The target is a GRF-type domain-containing protein from the grass Lolium multiflorum; GRF domains are small zinc-binding modules.

Target sequence: MVSSDPKENPRKWKHTVDLWPSNFPEGTEQARCWCGDLCVSKRCDDWDAKHGRRFWMCPNYAHDKAKPRNPYDYPPSPPPLCQFVKWIDLEQSTSHKEEVAYEEGRKWNYMFNLIREEEREKKMKIRLEKQRLEKEKKEQEEKDLREAEREKKRERARRAREDAEAQEDATKRKGKYPHWTQ

The binder is a small helical protein of 66 residues.

Starting design: QKKKKFLKIARKLLKKIKKNPGISKKEYKLYKKLYKFIKFAASIKNKFFDDDFFKEAVDFLKKAAK

Folding the sequences together gives this model.
């Protein structure tokens, strides 16, 4: 279903700041950006002194949003149309920054653990495949040795038969004339 | 002091990742975000941000730099 609402501009943030300002500092007023439009608020996520501080920013995107290719595709938002910034919050307390940093650190630590587990699994698969190939090589070598022994037995049996036939022939020739010579 | 060493290594790795043609701009932003975070975390007096944490972060960047 394609939206045809004339009020919905694809180059504008859906979330305008017409929400309750109850947790904003006293005296906070919604700013207008250089485009003349009422700003939206956003939290700074840079890891520096400004982390967690809210600021007013342009409600318009510089270009159209990319459409998701599938339900799991989350394309990044475009940059704002203008660079207007007006801070809402004072610098966050050290205690608050430490709490937020701790939670973020836990998320990174979880990711590090997942990657370590993937590496462990890959090493295990390589080790098992190496063991399987070595087992097959050993089994083939044993099979070849058994075949070589059987061939030696067949060759010995064939030579023994040939020797027996040659001796029998020689005996017949001597036995043709055993009783005169005299 | 060990934290400074980890951060120095991490900075070098991030430069390598930036030059790696197999790394997209989106992926590079992820690694840059990690670097900025650990740089800030190094200034925090919290047992969670010990040498093992920074070592894991550096190892994560090393895999990306390859």

The site is a helical stretch of the target from K97 to K122, plus the nearby loop D45 to A49. It offers greasy surface (W47, A101, W108, F112, I115) edged with charge (E98, E104, R106, R116, E118, E119). All structures and outcomes here are computed, not measured: a model rates each interface in silico. Each variant is compared with the template, the best design so far.

### K33Y/F40Y/A57L

Problem: In the template, K33 on helix 2 just grazes the target's W47, F40 on the same helix packs against W47, K97 and A101, and A57 on helix 3 rests on F112. What happens with two tyrosines and a leucine there?

Solution: Computed binding goes down by a large margin, and the template stays. The model finds no dependable placement, so new contacts can't be read. One possible reason is that leucine is too bulky for the spot alanine fills beside F112.

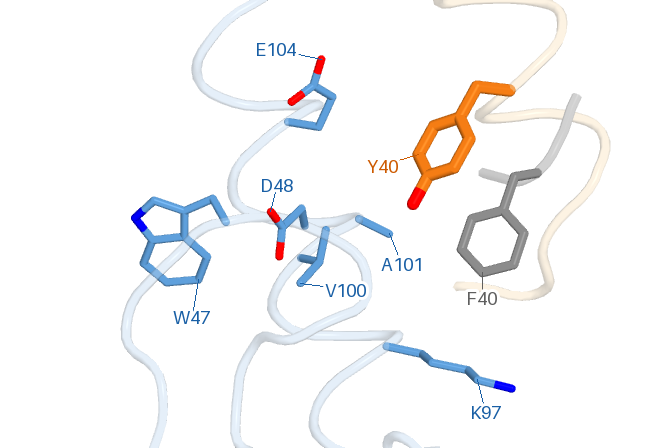
F40Y close up, with the old side chain gray, the new one orange and target residues W47, D48, K97, V100, A101 and E104 blue. These views use one predicted model apiece and draw its polar contacts as dashes; the discussion ignores those that don't recur across predictions.

### K33L/E56K/F60I

Problem: K33 grazes W47. On helix 3, E56 packs on the target's F112 and forms a salt bridge with R116, while F60 covers M111, F112 and I115. Can the template take leucine, lysine and isoleucine here?

Solution: The variant is a far poorer predicted binder, so the template is kept. Its pose is too uncertain to show what replaces the old contacts, and nothing separates the three swaps.

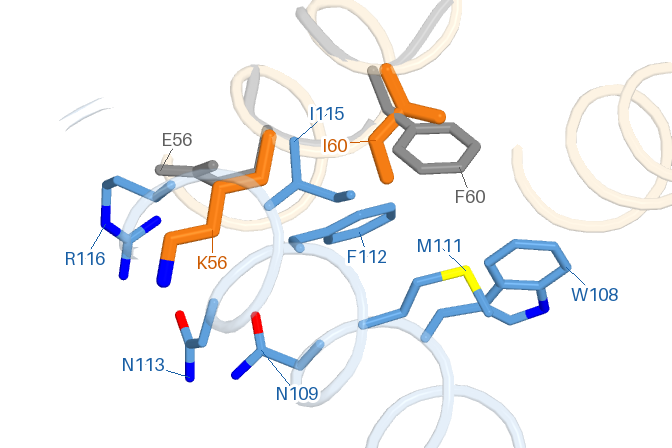
F60I and E56K laid onto the earlier design's pose, with target residues W108, N109, M111, F112, N113, I115 and R116.

### F37E/I44K/F48T

Problem: F37, on helix 2, packs against W47, A101, E104, G105 and W108 of the target. In the loop that follows, I44 touches E98 and F48 covers Y102, G105 and R106. What if all three become polar or charged?

Solution: These swaps are predicted to destabilize the complex severely, and the template stands. No trustworthy pose remains. A likely factor is the negative charge that F37E brings to a greasy pocket lined by two tryptophans.

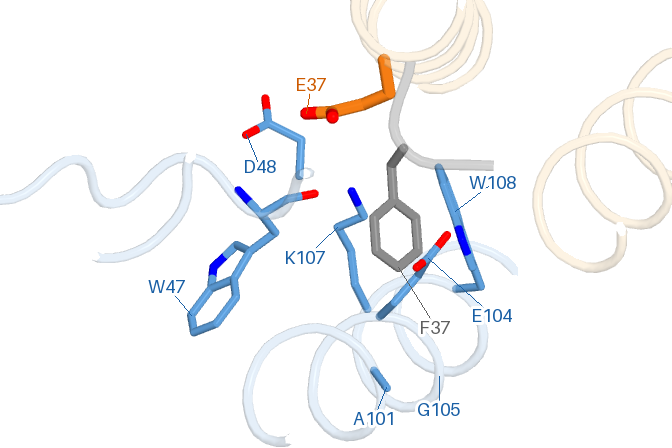
F37E close up, with target residues W47, D48, A101, E104, G105, K107 and W108.

### K26E/F53W/A57L

Problem: K26 on helix 2 has no steady target contact. On helix 3, F53 packs on G105 and F112, and A57 on F112. Does a larger aromatic at 53 help, alongside K26E and A57L?

Solution: The variant underperforms the template in silico, plainly though not drastically, and is dropped. W53 hydrogen-bonds to the target's N109 but loses its packing on G105 and F112. L57 still meets F112, E56 lets go of it, and F60 loses M111. Tryptophan may simply be too large for this spot.

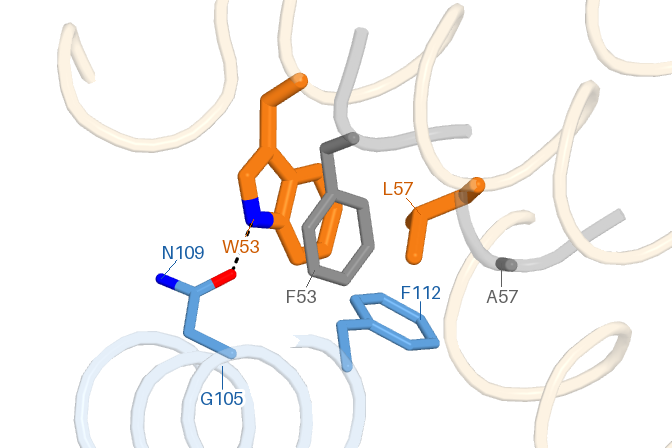
F53W and A57L close up, with target residues G105, N109 and F112.

### L34K/F37L/A57V

Problem: L34 on helix 2 packs on the target's W108 and F112. F37 fills the pocket between W47 and W108, and A57 sits on F112. What do lysine, leucine and valine do in their places?

Solution: The combination is computed to be strongly unfavorable, and the template remains. The binder has no settled position on the target. Lysine's charge probably sits badly against W108 and F112, though the other swaps may share the blame.

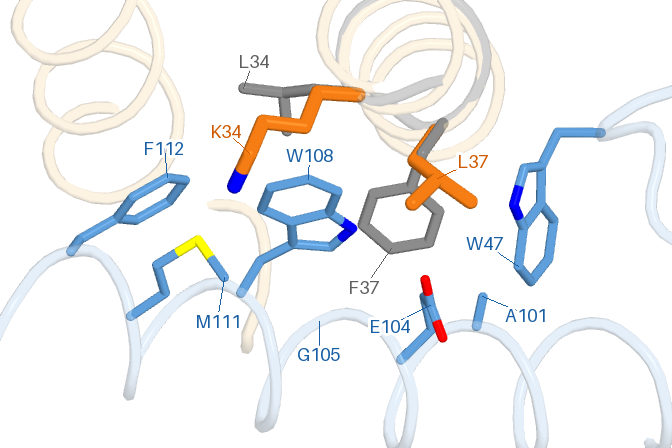
F37L and L34K laid onto the earlier design's pose, with target residues W47, A101, E104, G105, W108, M111 and F112.

### F37W/F40E/F49V

Problem: F37 and F40 both lean on the target's W47 and A101 from helix 2, and F49, in the loop, packs on A101 and Y102. Can 37 grow, 40 turn acidic and 49 shrink?

Solution: Computed binding falls steeply, so the template carries on. The model cannot settle on a pose. Glutamate's charge is a plausible culprit at 40, where phenylalanine had rested on greasy W47 and A101.

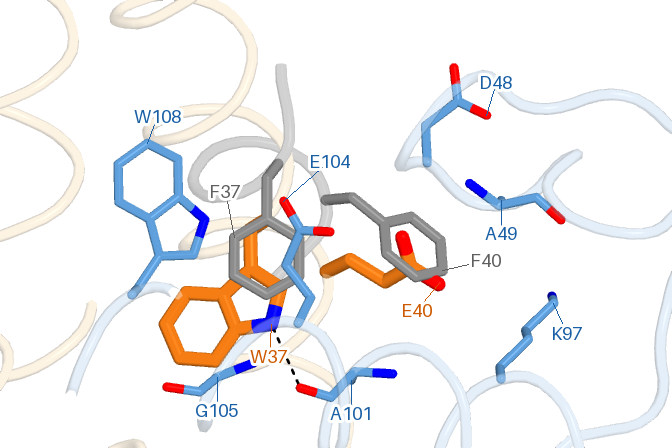
F37W and F40E close up, with target residues D48, A49, K97, A101, E104, G105 and W108.

### L34Q/F37Y/N46S

Problem: L34 rests on W108 and F112, F37 fills its pocket, and the loop residue N46 has no steady target contact. Will the site accept glutamine, tyrosine and serine?

Solution: This is a much poorer predicted binder than the template, which is retained. No reliable interface survives to inspect. Glutamine's polar end likely suits W108 and F112 less well than leucine does.

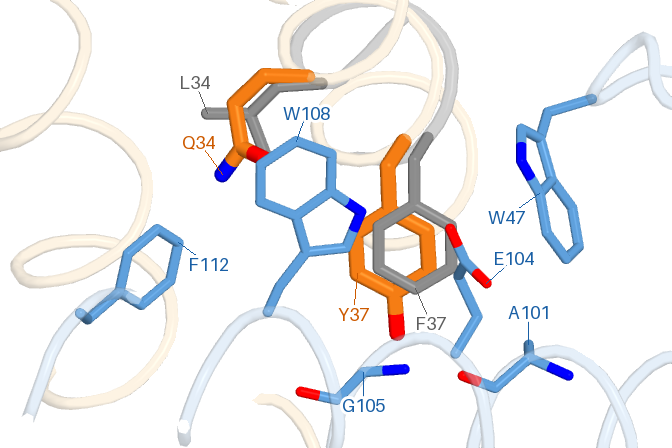
F37Y and L34Q laid onto the earlier design's pose, with target residues W47, A101, E104, G105, W108 and F112.

### L34M/K36E/F48L

Problem: L34 packs on W108 and F112, K36 on helix 2 lightly touches the target's D46 and W47, and F48 covers Y102, G105 and R106. What do methionine, glutamate and leucine change?

Solution: Computed binding is essentially unchanged, and the template is kept. M34 holds W108 but not F112, L48 keeps all three of its partners, and E36 sits near D46, negative beside negative. Elsewhere, K33 gains a salt bridge with D45 and F53 reaches W108, while L30 loses W108 and K63 its packing on E119. Gains and losses may cancel.

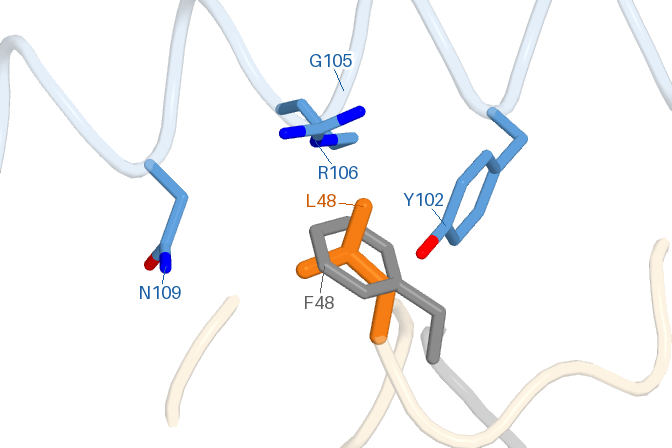
F48L close up, with target residues Y102, G105, R106 and N109.

### L34K/F53Q/A57L

Problem: L34, F53 and A57 all pack on the target's F112, with L34 also on W108 and F53 on G105. What if two of them turn polar and the third grows?

Solution: The variant is predicted to destabilize the complex badly, leaving the template in place. It yields no convincing pose. Lysine and glutamine are probably poor company for F112, and the larger leucine may add to the trouble.

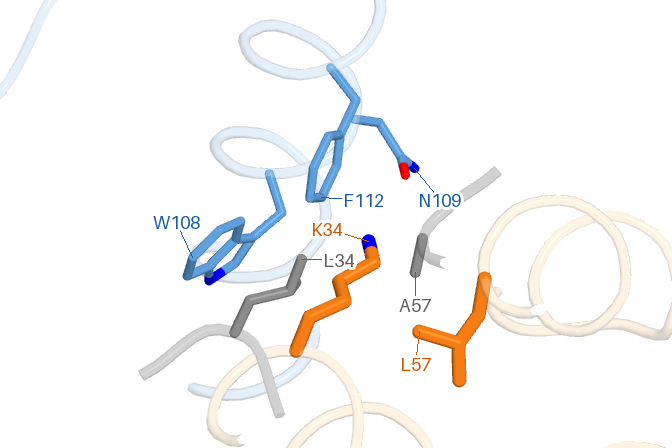
L34K and A57L close up, with target residues W108, N109 and F112.

### F49L/A57H/K63Q

Problem: F49 packs on A101 and Y102, and A57 on F112. K63, on helix 3, packs on the target's E119 and forms a salt bridge with it. How does the template respond to leucine, histidine and glutamine?

Solution: It is a poorer predicted binder, by a plain margin, and is not carried forward. H57 gains a hydrogen bond to N109 and keeps F112, but L49 only brushes A101 and Q63 only brushes E119. L30 picks up M111 and K33 picks up W108, while F48 loses G105 and R106, and E56 loses F112. Neutral glutamine cannot form lysine's salt bridge, which may be part of the cost.

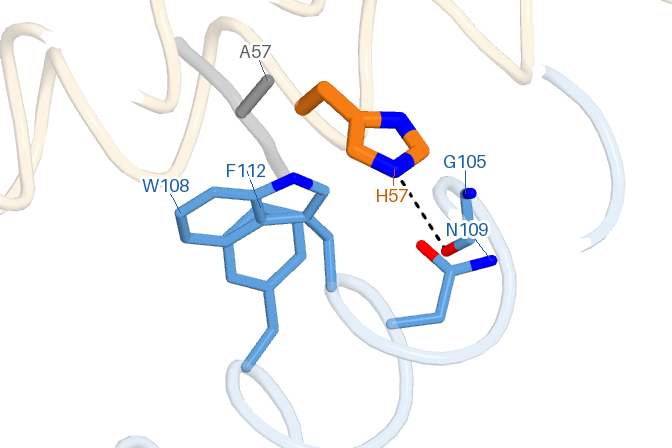
A57H close up, with target residues G105, W108, N109 and F112.

### F37M/F40L/F48Y

Problem: F37, F40 and F48 give the template much of its aromatic surface, over W47, A101, W108 and Y102 of the target. Are methionine, leucine and tyrosine good stand-ins?

Solution: In silico the variant underperforms by a wide margin, and the template holds. The predicted pose falls apart. Methionine lacks the ring that phenylalanine sets between W47 and W108, one likely reason among three entangled swaps.

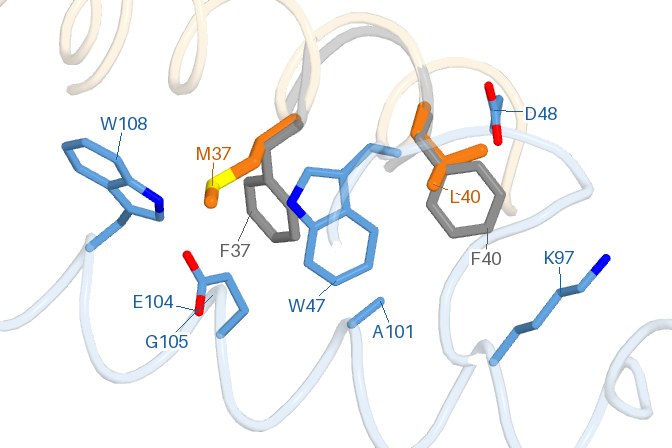
F37M and F40L laid onto the earlier design's pose, with target residues W47, D48, K97, A101, E104, G105 and W108.

### K33R/F40Y/E56K

Problem: K33 grazes W47, F40 packs on W47, K97 and A101, and E56 holds a salt bridge with the target's R116. What if 33 becomes arginine, 40 tyrosine and 56 lysine?

Solution: The variant outperforms the template in silico and becomes the new template. R33's side chain hydrogen-bonds to the backbone of D45 and packs on W47. Y40 keeps W47 and A101 and trades K97 for D48. K56 hydrogen-bonds to N109 and N113, though it and K55 now sit near the like-charged R116. The binder's D52 takes over the salt bridge to R116, and K63 loses its packing on E119. The added polar contacts may explain the gain, but F40Y and E56K each sat in a failed trio earlier, so company matters.

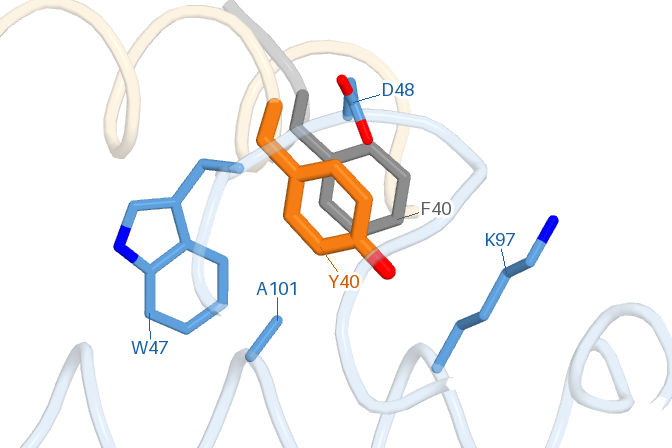
F40Y close up, with target residues W47, D48, K97 and A101.

### R33K/Y40N/F60L

Problem: R33 now bonds to D45 and packs on W47, Y40 packs on W47, D48 and A101, and F60 covers W108, M111, F112 and I115. How much is lost with lysine, asparagine and leucine?

Solution: Almost nothing, by prediction: binding is computed to be about level, and the template stays. Yet K33 only grazes E104 and W108, N40 only grazes A101, L60 keeps just F112 and I115, and F37 loses W47. These thinner contacts don't explain the level result.

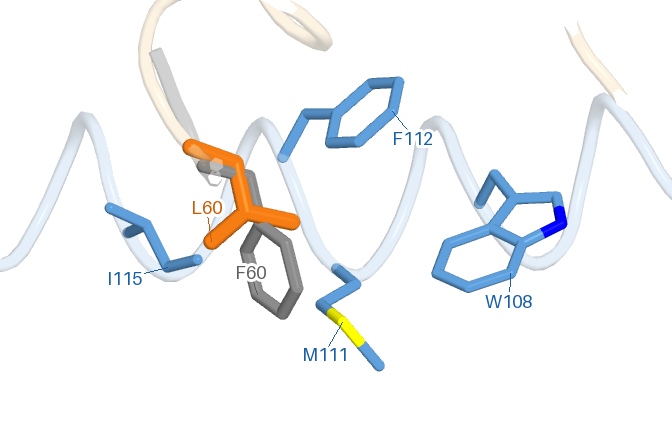
F60L close up, with target residues W108, M111, F112 and I115.

### I44D/K45R/F48H

Problem: In the binder's loop, I44 packs on the target's K97, E98 and A101, K45 grazes E98, and F48 covers Y102, G105, R106 and N109. Do aspartate, arginine and histidine suit this corner?

Solution: The change is computed to be highly unfavorable, and the template is unchanged. No pose can be trusted. D44 would bring negative charge toward E98, a probable source of repulsion.

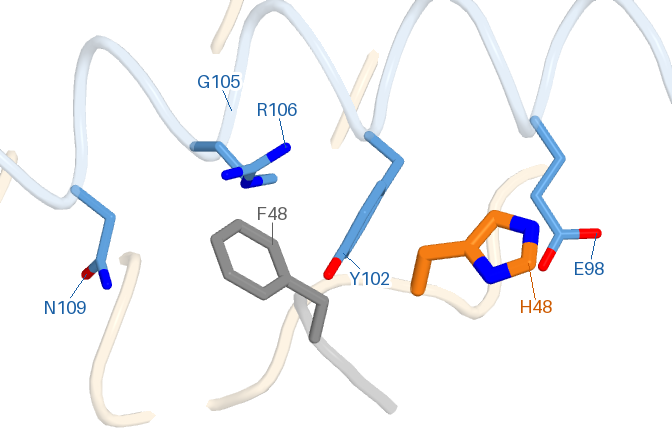
F48H laid onto the earlier design's pose, with target residues E98, Y102, G105, R106 and N109.

### L34F/F53M/K56T

Problem: L34 packs on W108 and F112, and F53 on G105, N109 and F112. K56 hydrogen-bonds to the target's N109 and N113. Can phenylalanine, methionine and threonine replace them?

Solution: Computed binding drops sharply, and the template survives. The model offers no confident arrangement. Threonine is shorter than lysine and probably cannot make the same reach, but the swaps at 34 and 53 may matter as much.

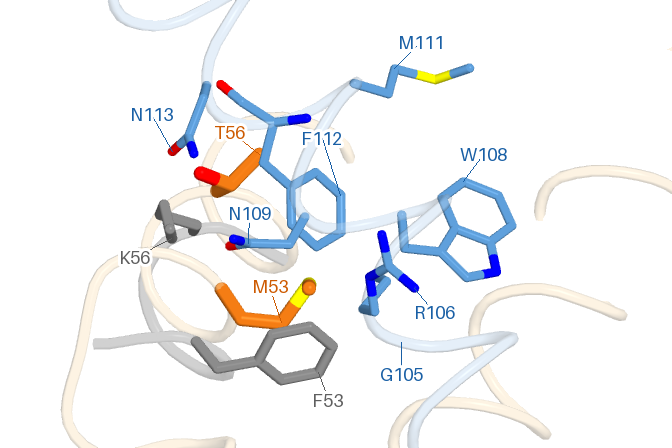
F53M and K56T laid onto the earlier design's pose, with target residues G105, R106, W108, N109, M111, F112 and N113.

### Q1S/N46L/K66Q

Problem: Q1 and K66, at the two ends of the binder, have no steady target contact, and N46 in the loop grazes E98. What do serine, leucine and glutamine bring?

Solution: The variant is predicted to stabilize the complex and becomes the template. L46 packs on the target's E98, while S1 and Q66 still touch nothing steadily. Y40 loses A101 and F49 loses Y102. Leucine may rest on the carbon chain of E98, but the contacts explain the gain only in part.

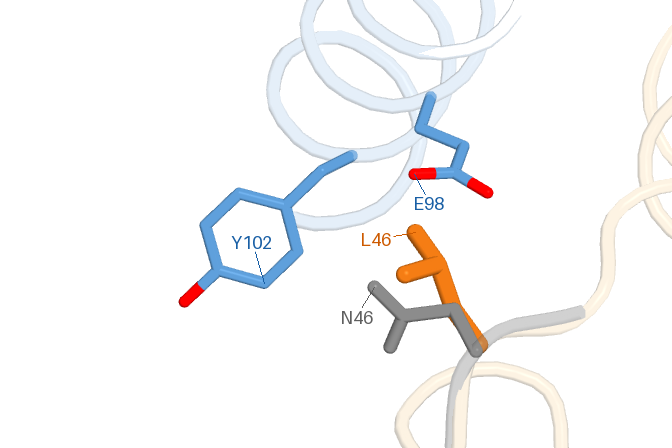
N46L close up, with target residues E98 and Y102.

### I44L/K55E/D59E

Problem: I44 packs on E98 and A101. On helix 3, K55 sits near the target's R116, positive beside positive, and D59 has no steady contact. What follows from leucine and two glutamates?

Solution: This is a better predicted binder, and it becomes the template. E59 forms a salt bridge with R116, E55 lightly touches R116, and K56 is no longer listed as crowding it. L44 only grazes K97, E98 and A101. Acids facing R116 are the likelier help, though no variant isolates them.

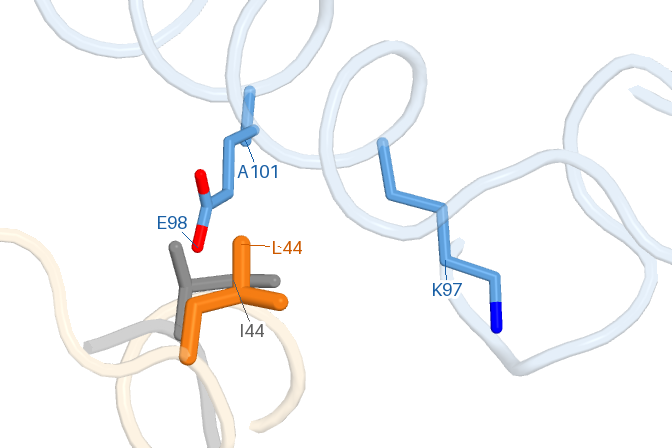
I44L close up, with target residues K97, E98 and A101.

### L30Y/F37Y/Y40D

Problem: On helix 2, L30 packs on W108, F37 fills the pocket between W47 and W108, and Y40 packs on W47 and D48. What if they become tyrosine, tyrosine and aspartate?

Solution: Computed binding goes down plainly, so the template is final. Y30 keeps W108, and Y37's side chain hydrogen-bonds to the backbone of A101 and G105 but loses W47. D40 touches nothing steadily, R33 loses both D45 and W47, and F49 loses G105. Aspartate's charge probably sits poorly near the target's D48.

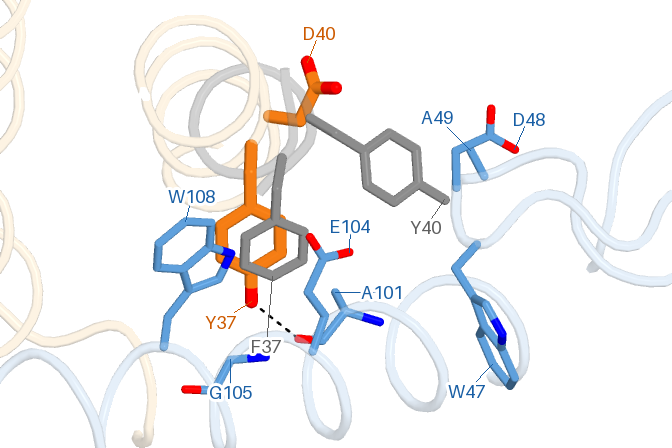
F37Y and Y40D close up, with target residues W47, D48, A49, A101, E104, G105 and W108.

### What this target wants from a binder

The best design is the template that carries Q1S/K33R/F40Y/I44L/N46L/K55E/E56K/D59E/K66Q, predicted to bind far better than the starting design.

Final design: SKKKKFLKIARKLLKKIKKNPGISKKEYKLYKRLYKFIKYAASLKLKFFDDDFFEKAVEFLKKAAQ

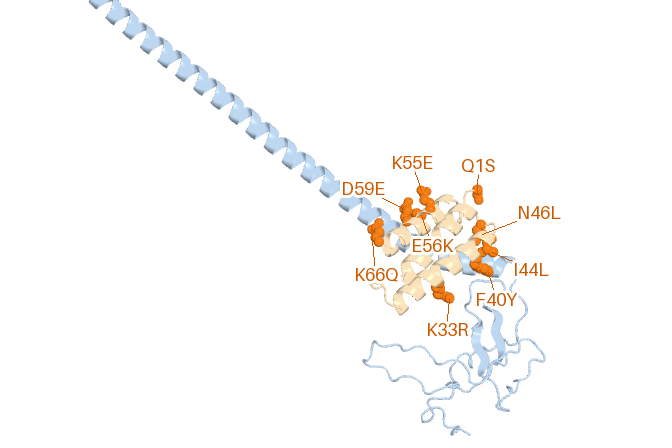
The whole final complex, with the target pale blue, the binder pale orange and the side chains that differ from the start shown as orange spheres.

The predictions favor a greasy core on the binder. Position 37 wants phenylalanine: every variant that replaces it, whether with a charged, smaller, larger or hydroxylated side chain, scores worse, always in company. Position 34 favors leucine against W108 and F112; methionine passes in a level trio, while lysine, glutamine and phenylalanine appear only in failures. Phenylalanine at 53 and a small alanine at 57 also look best kept. Positions 48 and 60 seem to tolerate leucine.

Around that core, charge should answer charge. Acids at 52 and 59 suit the target's R116, and lysine at 63 suits E118 and E119. Arginine at 33 reaches D45, though lysine does about as well in one trio. Tyrosine at 40 serves W47 and D48, and acids there appear only in losing variants. Lysine at 56 can pair with N109 and N113 despite R116 nearby.

The things to avoid, by prediction, are charge against W108 and F112, acids near D48 or E98, and extra bulk at 57. Since every variant combines three swaps, these remain leanings to test one at a time.